# Side-chain changes in a minibinder for a Knr4/Smi1-like protein

The starting design was an 83-residue minibinder that laid its first helix and three strands against a Knr4/Smi1-like domain-containing protein from Acidobacteriota. All structures and effects on binding described here came from computer prediction, not from experiments.

Target sequence: MNIRQLFSEPERHWSAKPGATPEQLSLLIASSRVSLPTEYLDLLRYSNGGEGPLALEPLWFALNSTSECVELFHSDNEVSTSFPGFVFFGTNGGLETMGFDTRTETPWRIVMLDPIAGPSSCVEIAPDISAFILRIGIER

Starting binder: MESVEERARAVVRLAVRAMQRRTGARRVRVFPLLRPDGTLTIDLKDPDGRRQRYRVPLTGDDDDWRRYFDGPYRDFDIDDLRL

The two are predicted to dock like this:
Amino acid sequence: MNIRQLFSEPERHWSAKPGATPEQLSLLIASSRVSLPTEYLDLLRYSNGGEGPLALEPLWFALNSTSECVELFHSDNEVSTSFPGFVFFGTNGGLETMGFDTRTETPWRIVMLDPIAGPSSCVEIAPDISAFILRIGIER
Amino acid sequence: MESVEERARAVVRLAVRAMQRRTGARRVRVFPLLRPDGTLTIDLKDPDGRRQRYRVPLTGDDDDWRRYFDGPYRDFDIDDLRL
């Protein structure tokens, strides 16, 4: 997937950050307990963080930077111990978090959940990361 | 009757609003976590990367929480918040 070309489309509205360096991506990969999808790494290579509208409920997406994800992935982080079946990579700009549902086989669906309500609040927002990326920056 | 979850969300919003007032930021990164023992962990970052991390019991008064979150910006272990 060519993220740069996709996000050059005139209908996409994304507040980009500078892309992740190879060193930042290598640290993220080393910190992850799972093999991260190539499409997600390509997104971070394009924009290490950022935010914009989303063509899905919840209608907004804030991408975590590599350093934010490394912190969440740390084995001593309560997020890791409280949500072992999930790998979070963003938020809706509010109190809900988004990420991979790693409880099933790849390709992992993309879910949103309320960390206060816990894992049972999980709802699917896209069938995989590629479908999710296609919705980033699009207003509906 | 306010549930523990509703109480937790209210407390998180107070912490977020306090950081927004302190920094002028429109948005902050927040990760709230309600622990099984009923305490609430709130991890906040502003756009400049400044951090606040709280661990709070949910037994306080809203006015107590407003005063606490509006207090001096701290870089400390939130276990000091026990009331």
């Amino acid at each position: 997937m060519n993220i740069r070309q996709l996000f050059s489309e005139p209908e996409r509205h994304w507040s980009a950050k500078p892309g992740a360096t190879p060193e930042q991506l290598s640290l993220l990969i080393a910190s992850s307990r799972v093999s991260l999808p190539t499409e997600y790494l390509d997104l971070l290579r394009y924009s290490n963080g950022g935010e914009g509208p989303l063509a899905l409920e919840p209608l907004w997406f804030a991408l975590n930077s590599t350093s934010e994800c490394v912190e969440l992935f740390h084995s001593d982080n309560e997020v890791s111990t409280s949500f072992p079946g999930f790998v979070f990579f963003g938020t809706n700009g509010g109190l809900e978090t988004m990420g991979f549902d790693t409880r099933t086989e790849t390709p992992w669906r993309i879910v949103m959940l309320d960390p206060i309500a816990g894992p049972s609040s999980c709802v699917e927002i896209a069938p995989d990361i590629s479908a999710f990326i296609l919705r980033i920056g699009i207003e509906r | 009757m306010e549930s523990v979850e509703e109480r937790a969300r209210a407390v998180v919003r107070l912490a977020v609003r306090a950081m927004q007032r302190r920094t002028g930021a429109r948005r902050v990164r927040v990760f709230p976590l309600l622990r099984p023992d009923g305490t609430l962990t709130i991890d906040l970052k502003d756009p400049d990367g400044r951090r606040q991390r709280y661990r709070v019991p949910l037994t306080g008064d809203d006015d107590d929480w407003r005063r606490y979150f509006d207090g001096p910006y701290r870089d400390f272990d939130i276990d000091d918040l026990r009331l």

The binder's first helix rested on target loop residues Leu95, Ile116 and Ala117. Its first strand crossed a hydrophobic patch that included the target's Val79, Phe88, Thr97 and Pro115, while basic side chains from the strands met the target's Glu68, Glu71 and Glu78. All mutations below were in the binder, and each candidate was made from and compared with the working design, the best one up to that point.

## The first helix and the acidic edge

The first candidate combined E5Q and R9H, and predicted binding was improved. In the binder's first helix, Gln5 lay against the target's Ile116 and Ala117, just as Glu5 had. His9 replaced Arg9's salt bridge to target Asp114 with a hydrogen bond, keeping contact with Ile116 but not Leu95. Removing a negative charge beside a nonpolar surface may have helped, though neither mutation was tested alone. Both entered the working design.

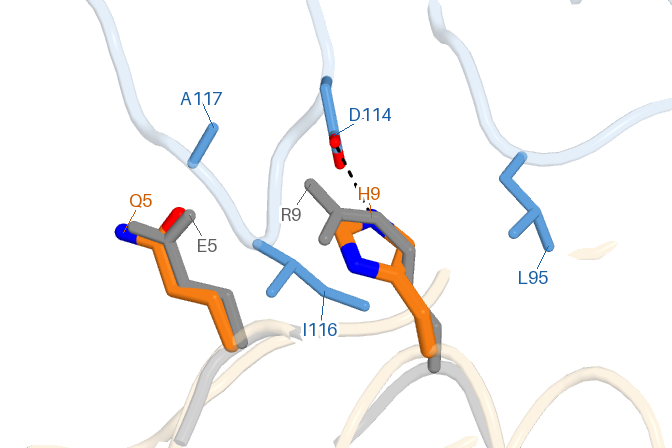
E5Q and R9H near target Leu95, Asp114, Ile116 and Ala117, with old side chains gray, new ones orange and target residues blue. Only one of the repeated predictions is pictured each time, with dashes for its possible hydrogen bonds; the text goes by what most predictions agree on, which may be fewer bonds.

With R29F and L33D in the first strand, the modelled interface deteriorated sharply, and the binder could no longer be placed reliably. Its Arg29 had formed a salt bridge with target Glu68 and hydrogen bonds to Asn64 and the Leu63 backbone, which phenylalanine's ring cannot do. Binder Leu33 had touched target Glu78 and Phe83, an unpromising setting for another acid. Either change could have been responsible.

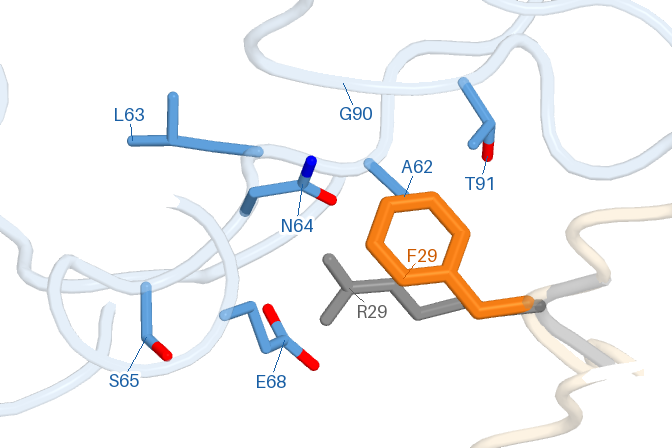
R29F laid onto the earlier design's pose, near target Leu63, Asn64 and Glu68.

K45R, in the second strand, was predicted to be beneficial. The binder's lysine had paired with target Glu68 in the working design, whereas arginine reached both Glu68 and Glu71. Its broad guanidinium group probably suited the job of spanning neighboring carboxylates. Arg45 was carried forward.

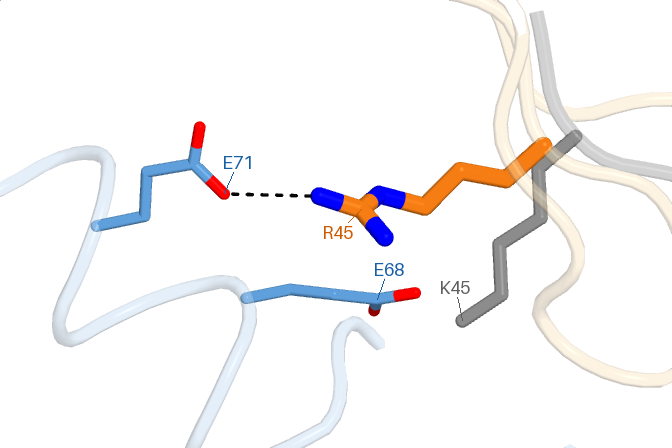
K45R beside target Glu68 and Glu71.

## The strands and the target's helices

L33Y on its own was expected to hurt. Binder Leu33 had leaned on target Glu78, and tyrosine kept that contact while reaching Phe83 and hydrogen-bonding to Ser82. Those additions did not explain the setback, although the larger ring may have been awkward to accommodate. Leucine stayed.

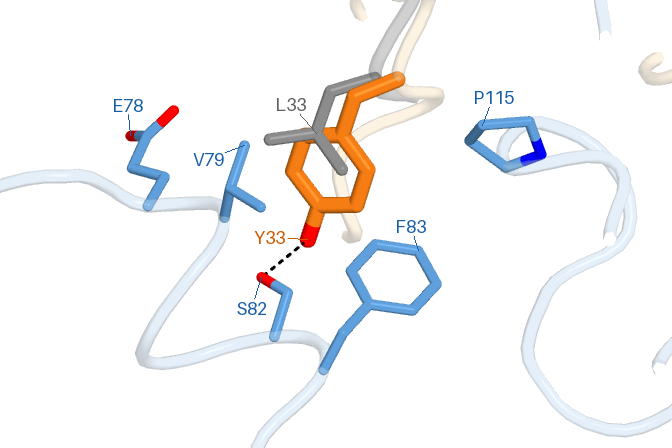
L33Y among target Glu78, Val79, Ser82 and Phe83.

The next candidate carried V12E, R13Y, D43T and R45M, and predicted binding was reduced. On the binder's helix, Glu12 put a charge against target Leu95 and Ile116, and Tyr13 lost Arg13's contact with Leu95. On its second strand, Thr43 removed an acid near target Glu71 and hydrogen-bonded to Asn77. Binder Met45 lay along target Glu68, Glu71 and Leu72 but could form no salt bridges. The lost charge pairing and the acid on a greasy surface plausibly outweighed any gain.

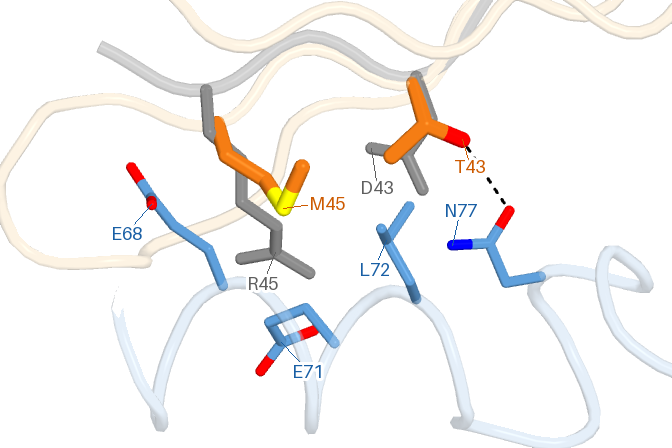
R45M and D43T near target Glu68, Glu71, Leu72 and Asn77, with the old binder laid onto the new pose.

H9I with R29Q was predicted to be strongly deleterious, leaving no trustworthy binding arrangement. Isoleucine could not reproduce binder His9's hydrogen bond to target Asp114. Glutamine lacked the charge with which binder Arg29, lying over target Ala62, had engaged Glu68. The two losses could not be separated.

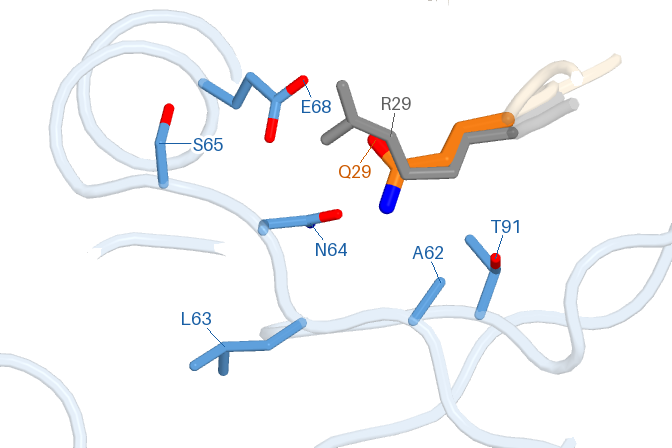
R29Q near target Ala62, Leu63, Asn64 and Glu68.

When R13Y, F31Y, D43R and R51M were combined, the modelled interface deteriorated. Binder Tyr13 again lost touch with target Leu95. Binder Phe31 had nestled among target Val79, Phe88, Thr97 and Pro115, but tyrosine instead met Thr91 and hydrogen-bonded to Asn64, perhaps because its hydroxyl needed a polar partner. The binder gained a salt bridge to target Glu71 through Arg43 but lost the one from Arg51, whose replacement only grazed that glutamate. Leaving the hydrophobic patch was one plausible cost.

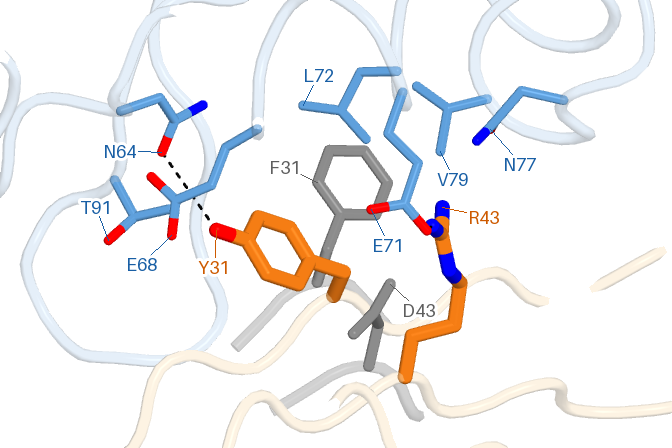
F31Y and D43R near target Asn64, Glu71, Val79 and Thr91.

## Around the target's Pro115 and Ile116

Predicted binding was reduced by P32A alone. Binder Pro32, in the first strand, had fitted against target Pro115 and Ile116, while alanine reached only Ile116. Farther away, binder Arg45 lost its salt bridge to target Glu68, and new contacts elsewhere did not compensate. Proline probably supplied both a snug nonpolar surface and a useful backbone restraint.

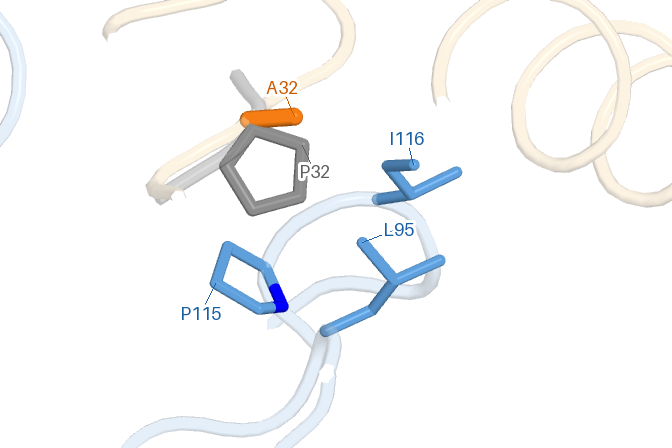
P32A beside target Leu95, Pro115 and Ile116.

Q5N was predicted to be roughly neutral. The shorter amide on the binder's helix still touched target Ile116 but no longer reached Ala117, suggesting that the latter contact mattered little. The working design kept Gln5.

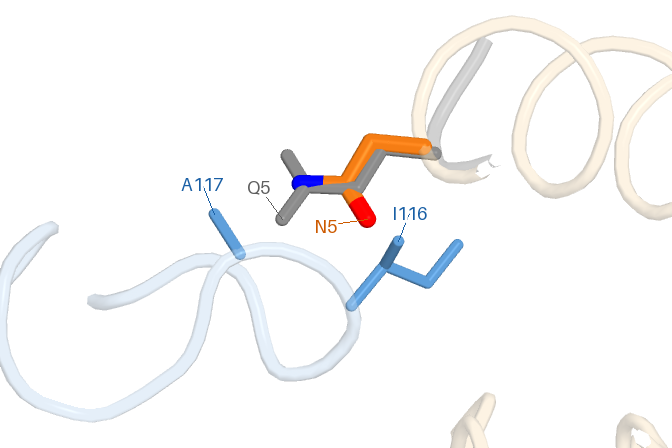
Q5N beside target Ile116 and Ala117.

Pairing V28I with P32A was expected to hurt. Binder position 28 only brushed target Gly93, whether it held valine or isoleucine, and Ala32 again lost target Pro115. Since P32A had been unfavorable alone, it was the likelier cause.

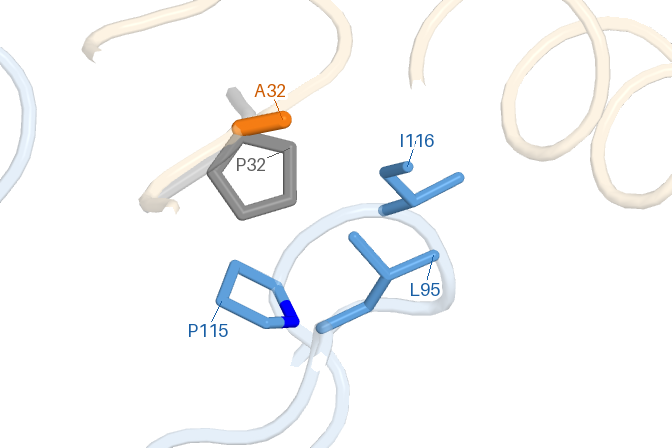
P32A, from the candidate that also carried V28I, near target Leu95, Pro115 and Ile116.

P32I together with L33Y made the modelled interface deteriorate severely, with no dependable placement of the binder. The changes removed its proline from target Pro115 and Ile116 and its leucine from Glu78. L33Y alone had done less damage, so the branched isoleucine probably added to the problem, by itself or by crowding its neighbor.

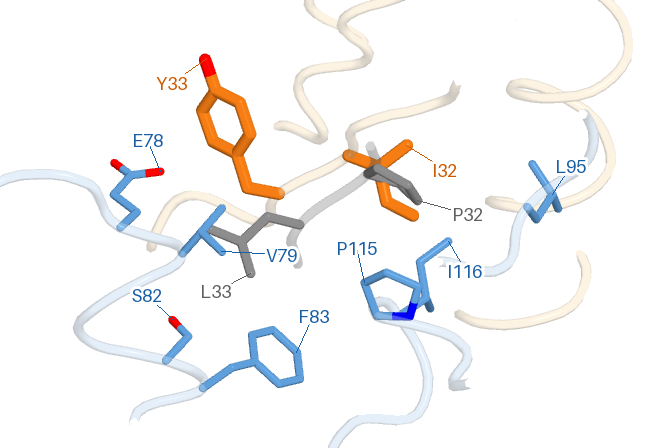
P32I and L33Y laid onto the earlier design's pose, near target Glu78, Phe83, Pro115 and Ile116.

## The hydrophobic patch and its surroundings

A candidate with F31L, T41S, W65L and R74A was predicted to be beneficial. Binder Leu31 retained Phe31's contacts with target Val79 and Thr97 but gave up Phe88 and Pro115. In the second strand, Ser41 skimmed target Glu78 much as threonine had. Binder positions 65, in the second helix, and 74, in a loop, had no lasting target contact before or after. The contacts did not explain the gain, and no single mutation could claim it. All four joined the working design.

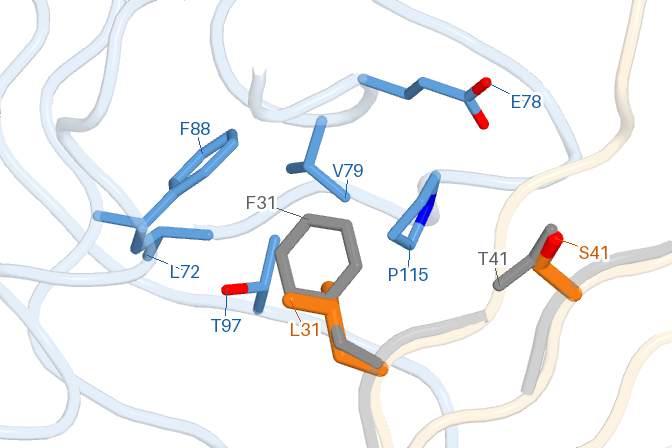
F31L and T41S near target Glu78, Val79, Phe88, Thr97 and Pro115.

Q5L, V28E, R35N and R53N together were expected to hurt badly, and no reliable pose emerged. The binder's Arg35 and Arg53 had formed salt bridges with target Glu78 and Glu71, respectively, which asparagine could not preserve. Its Gln5 had touched target Ile116 and Ala117, and its Val28 had grazed Gly93. Removing positive charges while adding a negative one likely suited this acidic surface poorly.

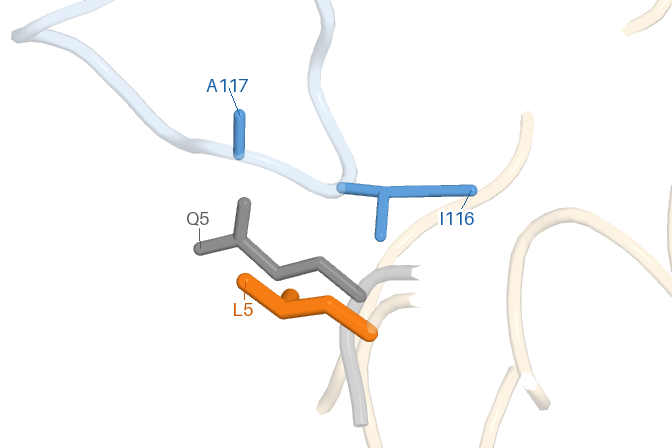
Q5L beside target Ile116 and Ala117.

With D64A, predicted binding was essentially unchanged. Neither aspartate nor alanine at this position in the binder's second helix made steady contact with the target, consistent with the lack of effect. The mutation was not kept.

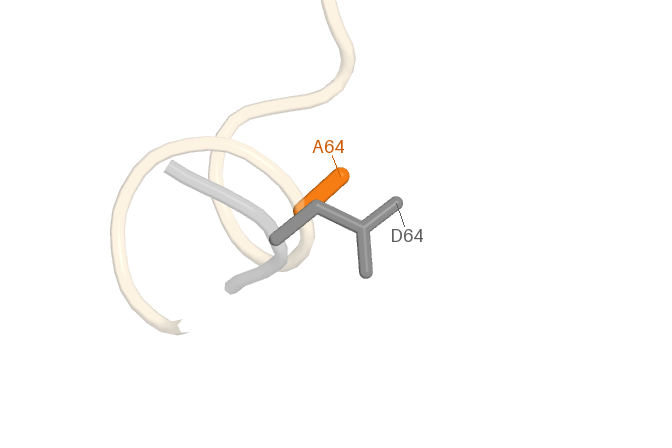
D64A, with no target residue close enough to be drawn.

## The target's loops and glutamates

Predicted binding was greatly reduced by H9R plus R45V. Binder Arg9 exchanged histidine's hydrogen bond to target Asp114 for a salt bridge, still touching Leu95 and Ile116. Binder Val45 touched target Glu68 but lost the salt bridges to Glu68 and Glu71. Given the earlier benefit of K45R, that loss was a likely contributor, although reversing R9H may also have mattered.

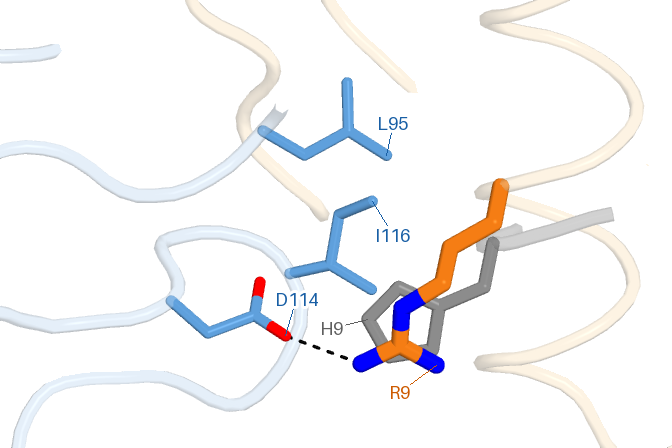
H9R beside target Leu95, Asp114 and Ile116.

The combination of R27E, V30T, P32F and R51Q was predicted to be highly deleterious, and the binder's position became uncertain. Its loop residue Arg27 had rested on target Trp60, Val30 on Leu95, and Pro32 on Pro115 and Ile116, while Arg51 had paired with Glu71. Lost positive charge, a hydroxyl against leucine and a bulky ring in place of proline were all possible causes.

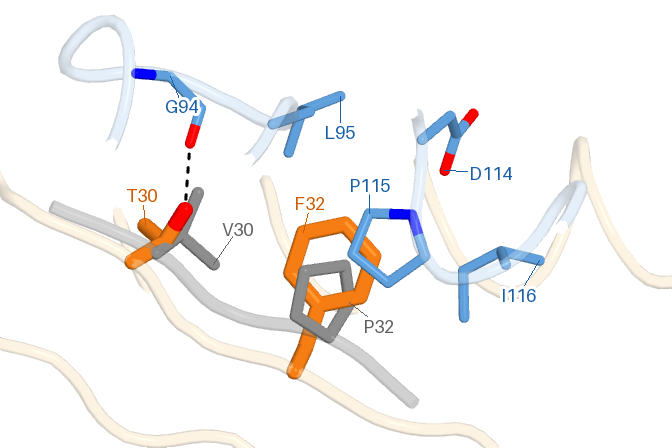
P32F and V30T near target Leu95, Pro115 and Ile116.

## What the target wants from a binder

The best design overall carried E5Q, R9H, F31L, T41S, K45R, W65L and R74A. Its predicted binding was greatly improved over the start, and its interface was modelled with confidence.

Final binder: MESVQERAHAVVRLAVRAMQRRTGARRVRVLPLLRPDGTLSIDLRDPDGRRQRYRVPLTGDDDDLRRYFDGPYADFDIDDLRL

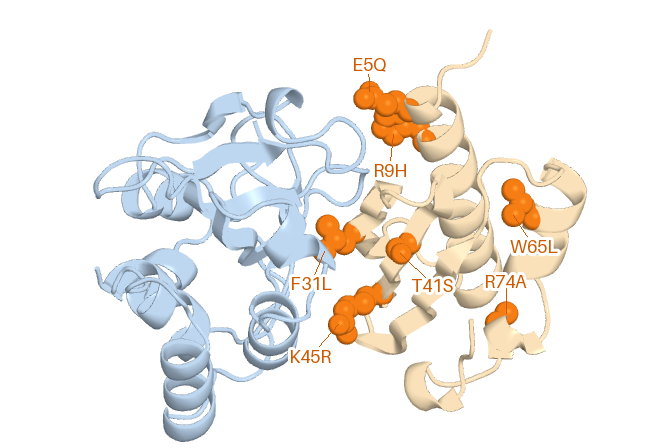
The final complex, with the target pale blue, the binder pale orange and side chains that differ from the start shown as orange spheres.

The predictions favored a compact nonpolar center. Binder Ala8, Val12, Val30 and Pro32 covered the target's Leu95, Pro115 and Ile116, while binder Leu31 and Leu33 sat against target Val79. Proline at 32 and leucine at 33 each beat a replacement tested alone. Leucine at 31 and histidine at 9, which hydrogen-bonded to target Asp114, were supported only in combination with other changes. Either amide served at position 5.

Around that center, the predictions favored arginines facing the target's glutamates: binder positions 29 and 45 for Glu68, 45, 51 and 53 for Glu71, and 35 for Glu78. The evidence was clearest at 45, where arginine beat lysine directly. They argued against replacing Pro32 or putting tyrosine at 33 and, less directly, against stripping away these positive charges or adding acids to the binding face.